A tryptophan on a helix, beside the edge of a β-sheet, was the most distinctive residue of this site on an RNA-binding protein from Helicobacter. The structures and binding effects described here were all computed, and none was measured.

The target sequence: MQSIYVGNLCLSASWQQVMDLFAQYGDVISIRIIKNRQKCYAFIEMEQHNAEYAIQSLNEFMFLGRTLRVGLAKKEKE

The starting design, a 70-residue minibinder: SDEEVESILRRASPRTFDRVYAERFGPPPVVPRLSKGGFVAEVTLSDEQFEELMRELKRVVEEEEAREQQ

The two are predicted to dock like this:
Amino acid sequence: MQSIYVGNLCLSASWQQVMDLFAQYGDVISIRIIKNRQKCYAFIEMEQHNAEYAIQSLNEFMFLGRTLRVGLAKKEKE
Amino acid sequence: SDEEVESILRRASPRTFDRVYAERFGPPPVVPRLSKGGFVAEVTLSDEQFEELMRELKRVVEEEEAREQQ
Repeated sequence: MQSIYVGNLCLSASWQQVMDLFAQYGDVISIRIIKNRQKCYAFIEMEQHNAEYAIQSLNEFMFLGRTLRVGLAKKEKE
Repeated sequence: SDEEVESILRRASPRTFDRVYAERFGPPPVVPRLSKGGFVAEVTLSDEQFEELMRELKRVVEEEEAREQQ
């Protein structure tokens, strides 16, 4: 299981839109979205191989008018 | 800064993030589960709440890293 951070996400993004985006690369286990007035960040949990595929495909991808920052986050311990 | 925020968020495990968040704000509302027992949480914080979260998360992450080096 691998955690993915997502930066520079559009403030209007919903968890359903994020789900639809990442589901193209494999089953999405969990989604956390954190917003304030100016910024939106997300964490996605997926199986490791799917996460690596998603990161390669979506880093710097234009989504909802913004260029995403997508990378590995610290792995959950057993 | 935005770079600092992303650095802190990347260094926190999901368990650490959830614990620090819940201690400060209580458990977030959860949307119906995704497959394999997963979940969705979506939260909106005021700028003040977000800064408090990042301050606390940074402190906890740094403490965890210090312990891991011992």

That tryptophan was target W15. The binder's second strand paired with the target's edge strand from I29 to K35, while its first helix lay across the sheet face at target Y5, Y41 and F43. Every replacement below was made in the binder.

## Mutant 1: V43I

According to the structural model, V43I increased binding. In the second strand, isoleucine kept valine's backbone hydrogen bonds to target I33 and K35 and its packing against target I34. The extra carbon probably filled that hydrophobic contact better while preserving a strand-friendly β-branch. This became the working design.

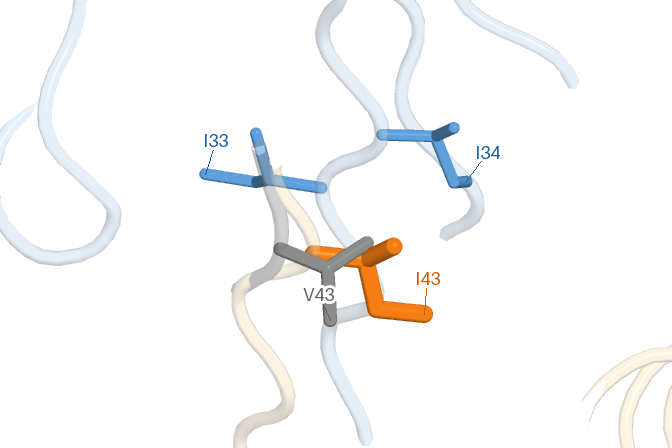
V43I beside target I33 and I34, with the old side chain gray, the new one orange and target residues blue. Only one of the repeated predictions is pictured each time, with dashes for its possible hydrogen bonds; the discussion ignores those that don't recur across predictions.

## Mutant 2: R33Y+E42M

With R33Y+E42M, the binder's hold was predicted to loosen. Both strand positions already touched target W15; the tyrosine added target M19, and the methionine added target I33. However, salt bridges from binder D2 and K36 to target K39 and D27 disappeared. The extra nonpolar contact brought no net benefit, and the pair was dropped.

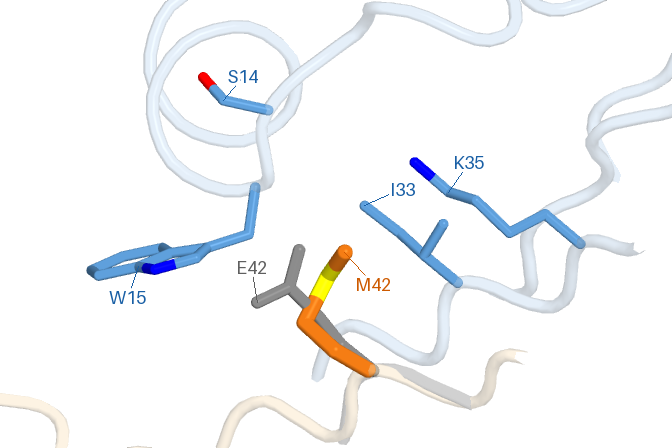
E42M with target S14, W15, I33 and K35.

## Mutant 3: L9Y+E42D

The modelled interface with L9Y+E42D was worse than the working design's. In the first helix, leucine had touched target Y5, Y41 and F43, whereas tyrosine missed Y5. The shorter acid at 42 still met target W15. A hydroxyl may have suited the aromatic patch poorly, though either replacement could have been responsible.

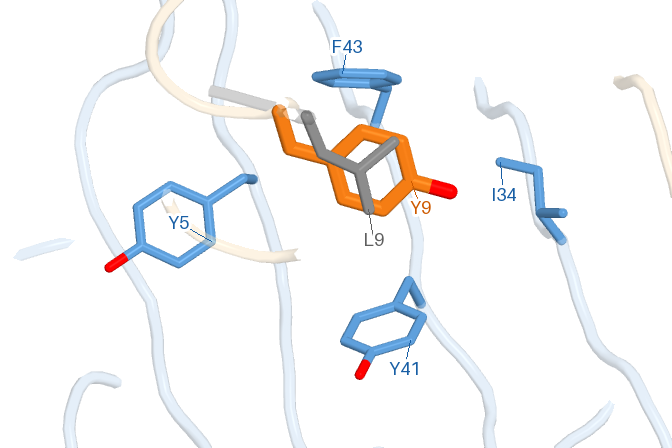
L9Y among target Y5, I34, Y41 and F43.

## Mutant 4: E6R+A41N

For E6R+A41N, the forecast was much weaker binding. In the first helix, E6 had formed a salt bridge with target R69; arginine put a like charge there instead. Asparagine kept the strand's hydrogen bonds to target I31 and I33 but brought a larger, polar group against target R32. Repulsion and crowding were both plausible causes.

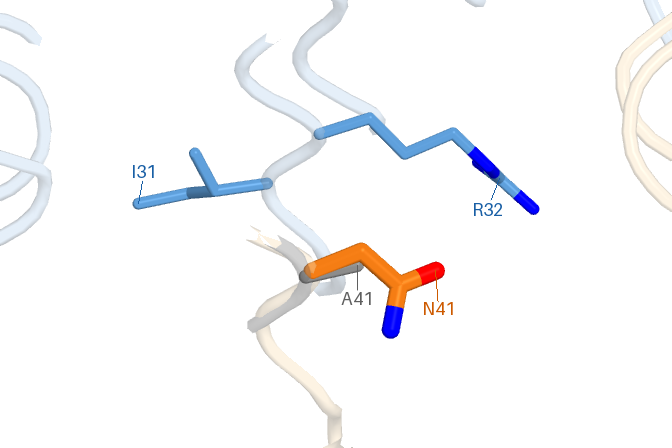
A41N beside target I31 and R32.

## Mutant 5: L9F

Put simply, L9F was predicted to stick about as well as before. Phenylalanine touched the same target residues as leucine, Y5, Y41 and F43, so the patch apparently accepted either hydrophobic shape. The working design kept leucine.

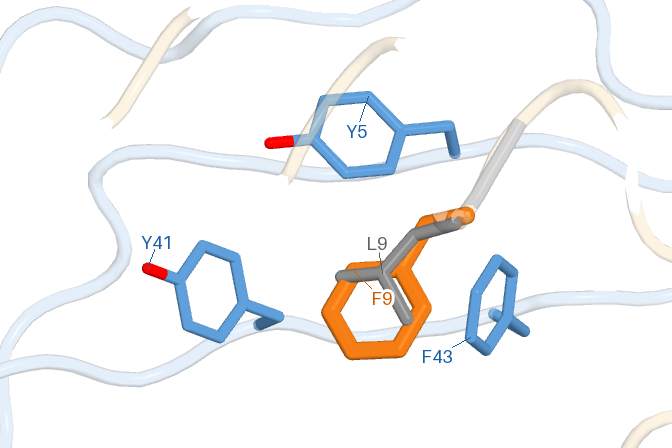
L9F against target Y5, Y41 and F43.

## Mutant 6: F17E+E42F

The F17E+E42F variant was expected to bind far less tightly than the working design. In the second helix, glutamate traded phenylalanine's packing on target I34 for a salt bridge to target R32, a hydrogen bond to Y41 and contact with F43. The new ring at 42 lay on target I33 and K35, away from W15. Binder R10 also lost its hydrogen bonds to target L72 and K74. Placing a charge among hydrophobic residues may have cost more than the polar bonds repaid.

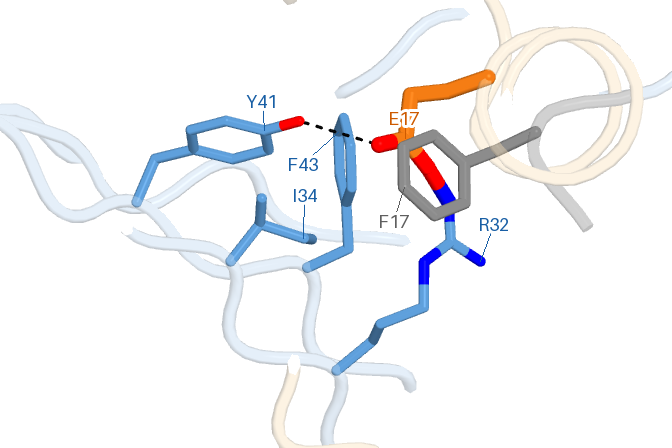
F17E among target R32, I34, Y41 and F43.

## Mutant 7: P28L+V40I

The model had P28L+V40I strengthening binding. The loop proline had made no lasting contact, whereas leucine reached target R32. Isoleucine in the second strand stayed against target W15, as valine had, and binder F17 picked up target F43. Somewhat fuller hydrophobic packing was a reasonable explanation, though neither replacement was tested alone. Both entered the working design.

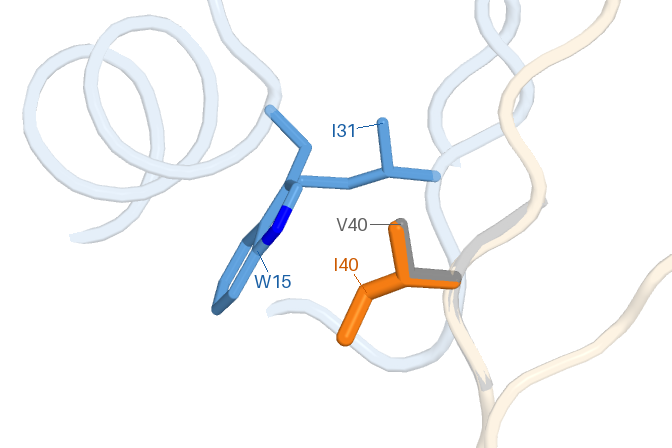
V40I beside target W15 and I31.

## Mutant 8: V5F+T44W

Once V5F+T44W was present, the predicted grip slackened. Valine in the first helix had rested on target Y41, which the larger phenylalanine only grazed. Tryptophan gave the second strand more contact with target K35 than threonine had, but binder R10 lost target G71 and L72. The added bulk may have unsettled the first helix, and the pair was discarded.

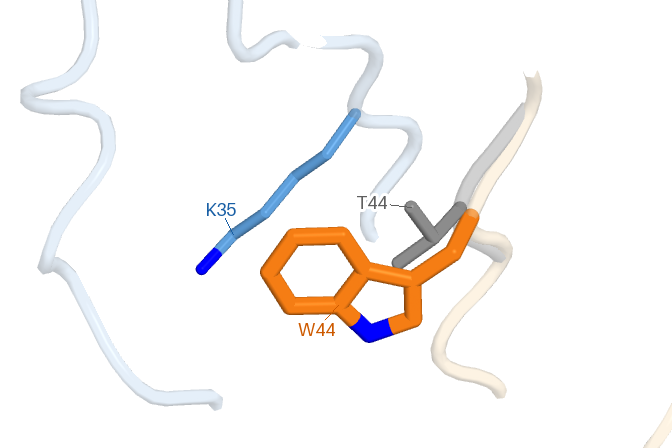
T44W beside target K35.

## Mutant 9: L9F

On the updated working design, L9F gave a computed interface of about equal quality. The ring again matched leucine's contacts with target Y5, Y41 and F43, apparently offering no advantage by itself. It was not carried forward here.

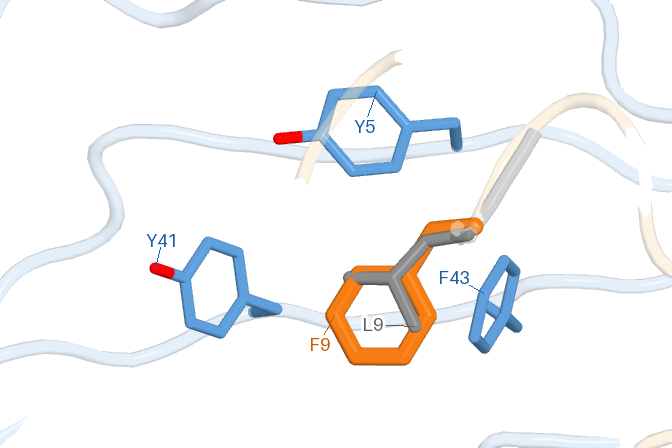
L9F with target Y5, Y41 and F43.

## Mutant 10: R33V+A41E

In short, R33V+A41E meant much poorer predicted binding. Binder R33 had lain against target M19 and hydrogen-bonded to the backbone of target V28; valine did neither. Glutamate at 41 kept the strand pairing and even gained a salt bridge to target R32, while binder F17 lost target F43. As with asparagine, a larger side chain may have crowded this spot, but both came with a second replacement.

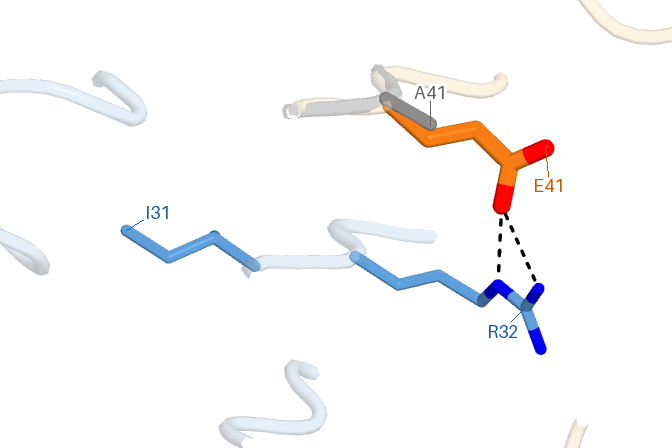
A41E beside target I31 and R32.

## Mutant 11: R15E+F39S

R15E+F39S made the modelled binder stick far less tightly. In the second helix, R15 had made a backbone hydrogen bond to target E76; glutamate lost it and set acid near acid. Serine kept the strand's hydrogen bonds to target I29 and I31 but gave up phenylalanine's packing on target S30 and R32. Both changes looked unfavorable.

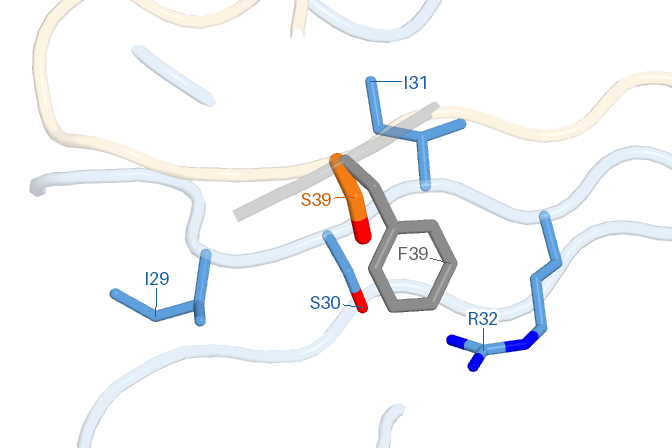
F39S along target I29, S30, I31 and R32.

## Mutant 12: F39E

The F39E variant was expected to bind less well than the working design. Glutamate lost the packing on target S30 and R32 and the backbone bond to target I29, and formed no salt bridge with the arginine. This single replacement suggested that the ring mattered, probably by covering the nonpolar stem of target R32 and steadying the end of the strand.

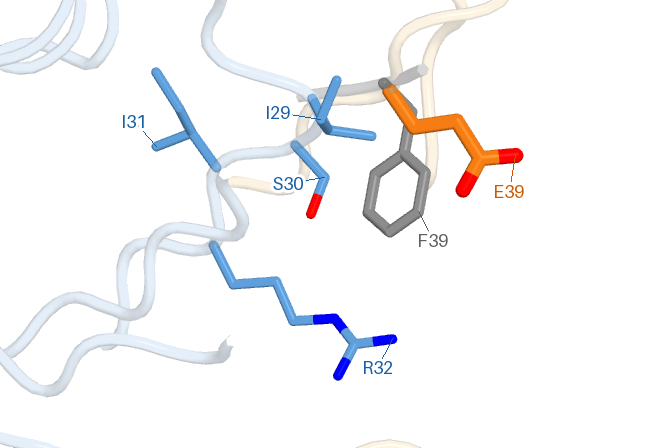
F39E along target I29, S30, I31 and R32.

## Mutant 13: V5K

By the model's account, V5K reduced binding. Lysine made no persistent target contact where valine had met target Y41. Together with the phenylalanine tried earlier, this suggested that a compact hydrophobe fitted best.

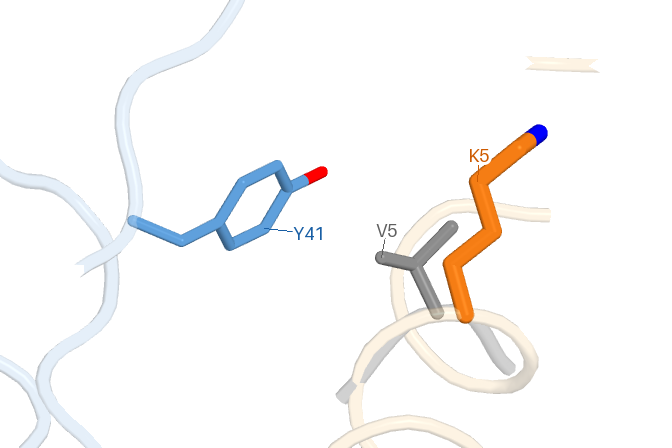
V5K near target Y41.

## Mutant 14: E6Q

With E6Q in place, the predicted hold stayed about the same. Glutamine still lay on target Y5 but gave up the salt bridge to target R69. That bridge therefore seemed dispensable, although the charge reversal tried earlier might still have been harmful. The working design kept glutamate.

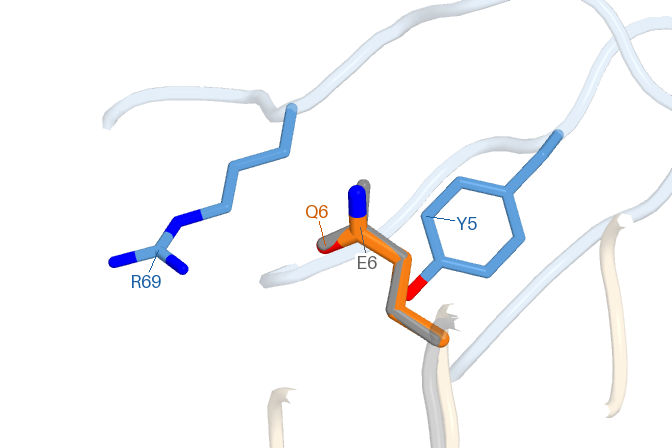
E6Q with target Y5 and R69.

## Mutant 15: A12Y

The computed interface for A12Y was far worse than the working design's. Alanine, in the loop between the first two helices, had only brushed target K74, and tyrosine merely skimmed target A73 and K74. Nearby, binder R10 lost its bond to target L72, and binder P14 lost target E45 and K75. The ring probably disturbed the turn without finding a pocket.

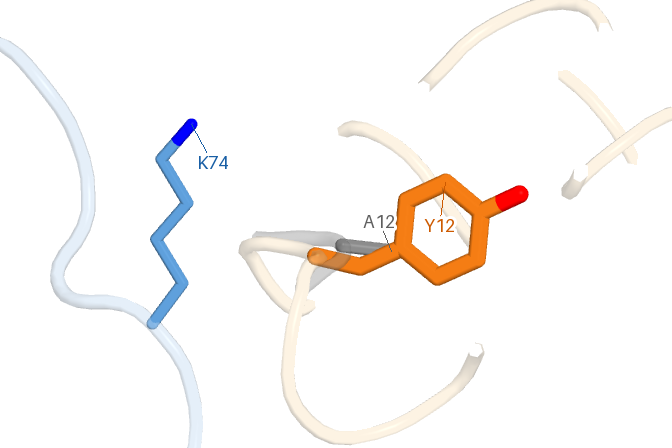
A12Y near target K74.

## Mutant 16: I43V

For the reversion I43V, the prediction was weaker binding. Valine retained the backbone bonds to target I33 and K35 and the contact with target I34. The result mirrored the first mutant and supported the idea that isoleucine filled this space better, so isoleucine stayed.

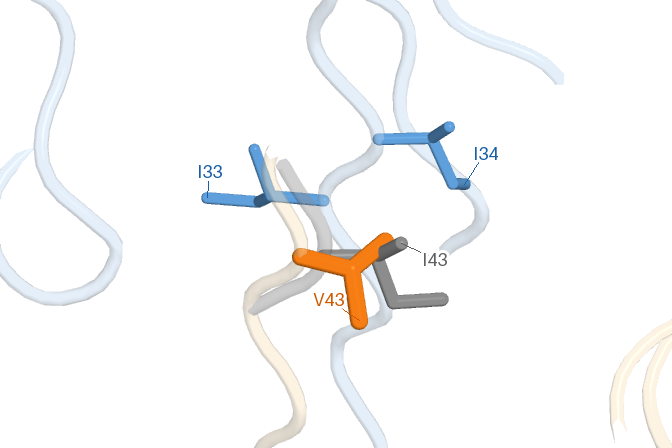
I43V beside target I33 and I34.

## Mutant 17: R10E

R10E left the binder sticking less tightly in the prediction. From the first helix, arginine had reached target G71 and A73 and hydrogen-bonded to the backbone of target L72. Glutamate kept only the contact with target Y5 and the backbone bond to target K74. Arginine's reach and hydrogen-bond donors apparently outweighed its closeness to the like-charged target R69.

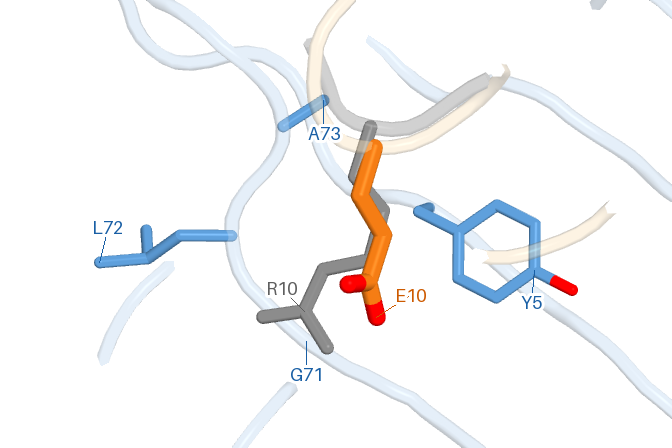
R10E with target Y5, G71, L72 and A73.

## Mutant 18: L45A

The L45A variant was expected to bind much less tightly. Both residues made the same backbone bond to target K35 at the end of the second strand, so the direct contacts did not explain the drop. Leucine may have supported the binder's own core, an idea consistent with binder R10 and P14 losing target contacts some distance away.

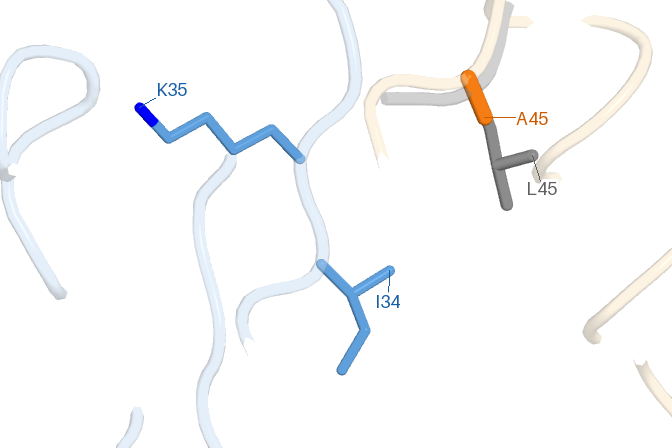
L45A near target I34 and K35.

## Mutant 19: L9F+P32K

In the structural model, L9F+P32K improved binding. Phenylalanine once more covered target Y5, Y41 and F43. In the first strand, proline had made no stable contact, whereas lysine lay against target W15, where its aliphatic stem and charge could both suit the indole ring. Since L9F alone had been neutral on this background, P32K was the likelier source of the gain, although the two might have cooperated. Both were kept.

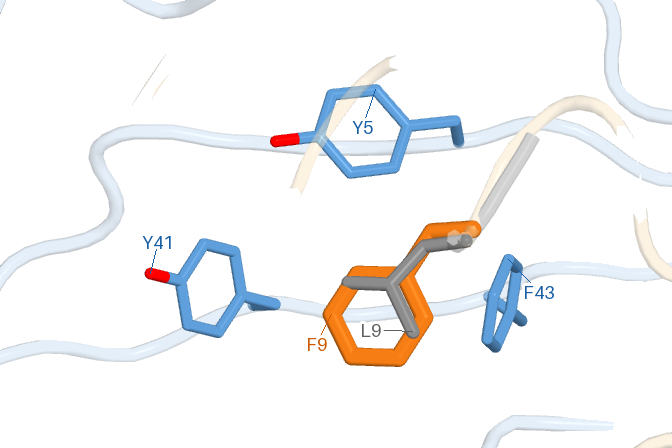
L9F beside target Y5, Y41 and F43.

## The final design

The best design overall carried L9F+P28L+P32K+V40I+V43I. Its predicted binding was far better than the starting design's, and its interface was modelled with confidence, although L28 no longer showed a steady target contact.

Its sequence: SDEEVESIFRRASPRTFDRVYAERFGPLPVVKRLSKGGFIAEITLSDEQFEELMRELKRVVEEEEAREQQ

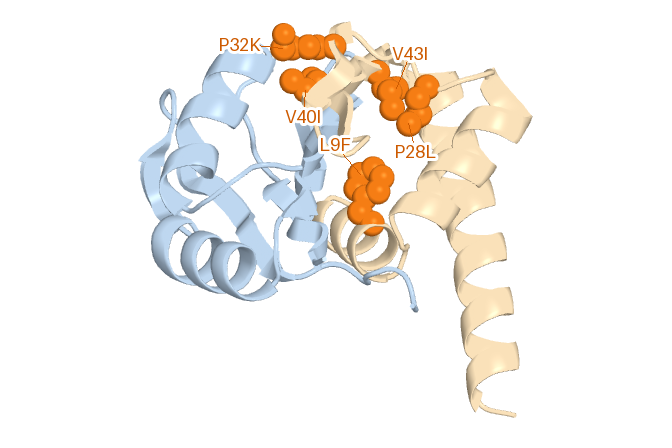
The whole final complex, with the target pale blue, the binder pale orange and side chains that differ from the start as orange spheres.

## What this target wanted

The predictions favored a binder strand paired through positions 39, 41, 43 and 45 with the target's edge from I29 to K35. Along it they preferred phenylalanine at 39 over target R32, isoleucine at 43 against target I34 and leucine at 45, and probably a small residue at 41. Target W15 was best served by binder K32 and I40, with E42 alongside, though none of these was tested alone.

On the sheet face, the predictions favored a compact hydrophobe at 5 against target Y41, leucine or phenylalanine at 9 on the aromatic patch, and probably phenylalanine at 17. They preferred arginine at 10 for reaching the backbone of target L72, and accepted glutamate or glutamine at 6.

They argued against bulk at 12, trimming the side chains at 43 or 45, and charge in place of the hydrophobes at 5 or 39. Like charges facing target R69 from position 6, or target E76 from position 15, were also suspect, though seen only in double mutants. A new salt bridge to target R32 never rescued a mutant, and modest additions of packing fared better than large new rings.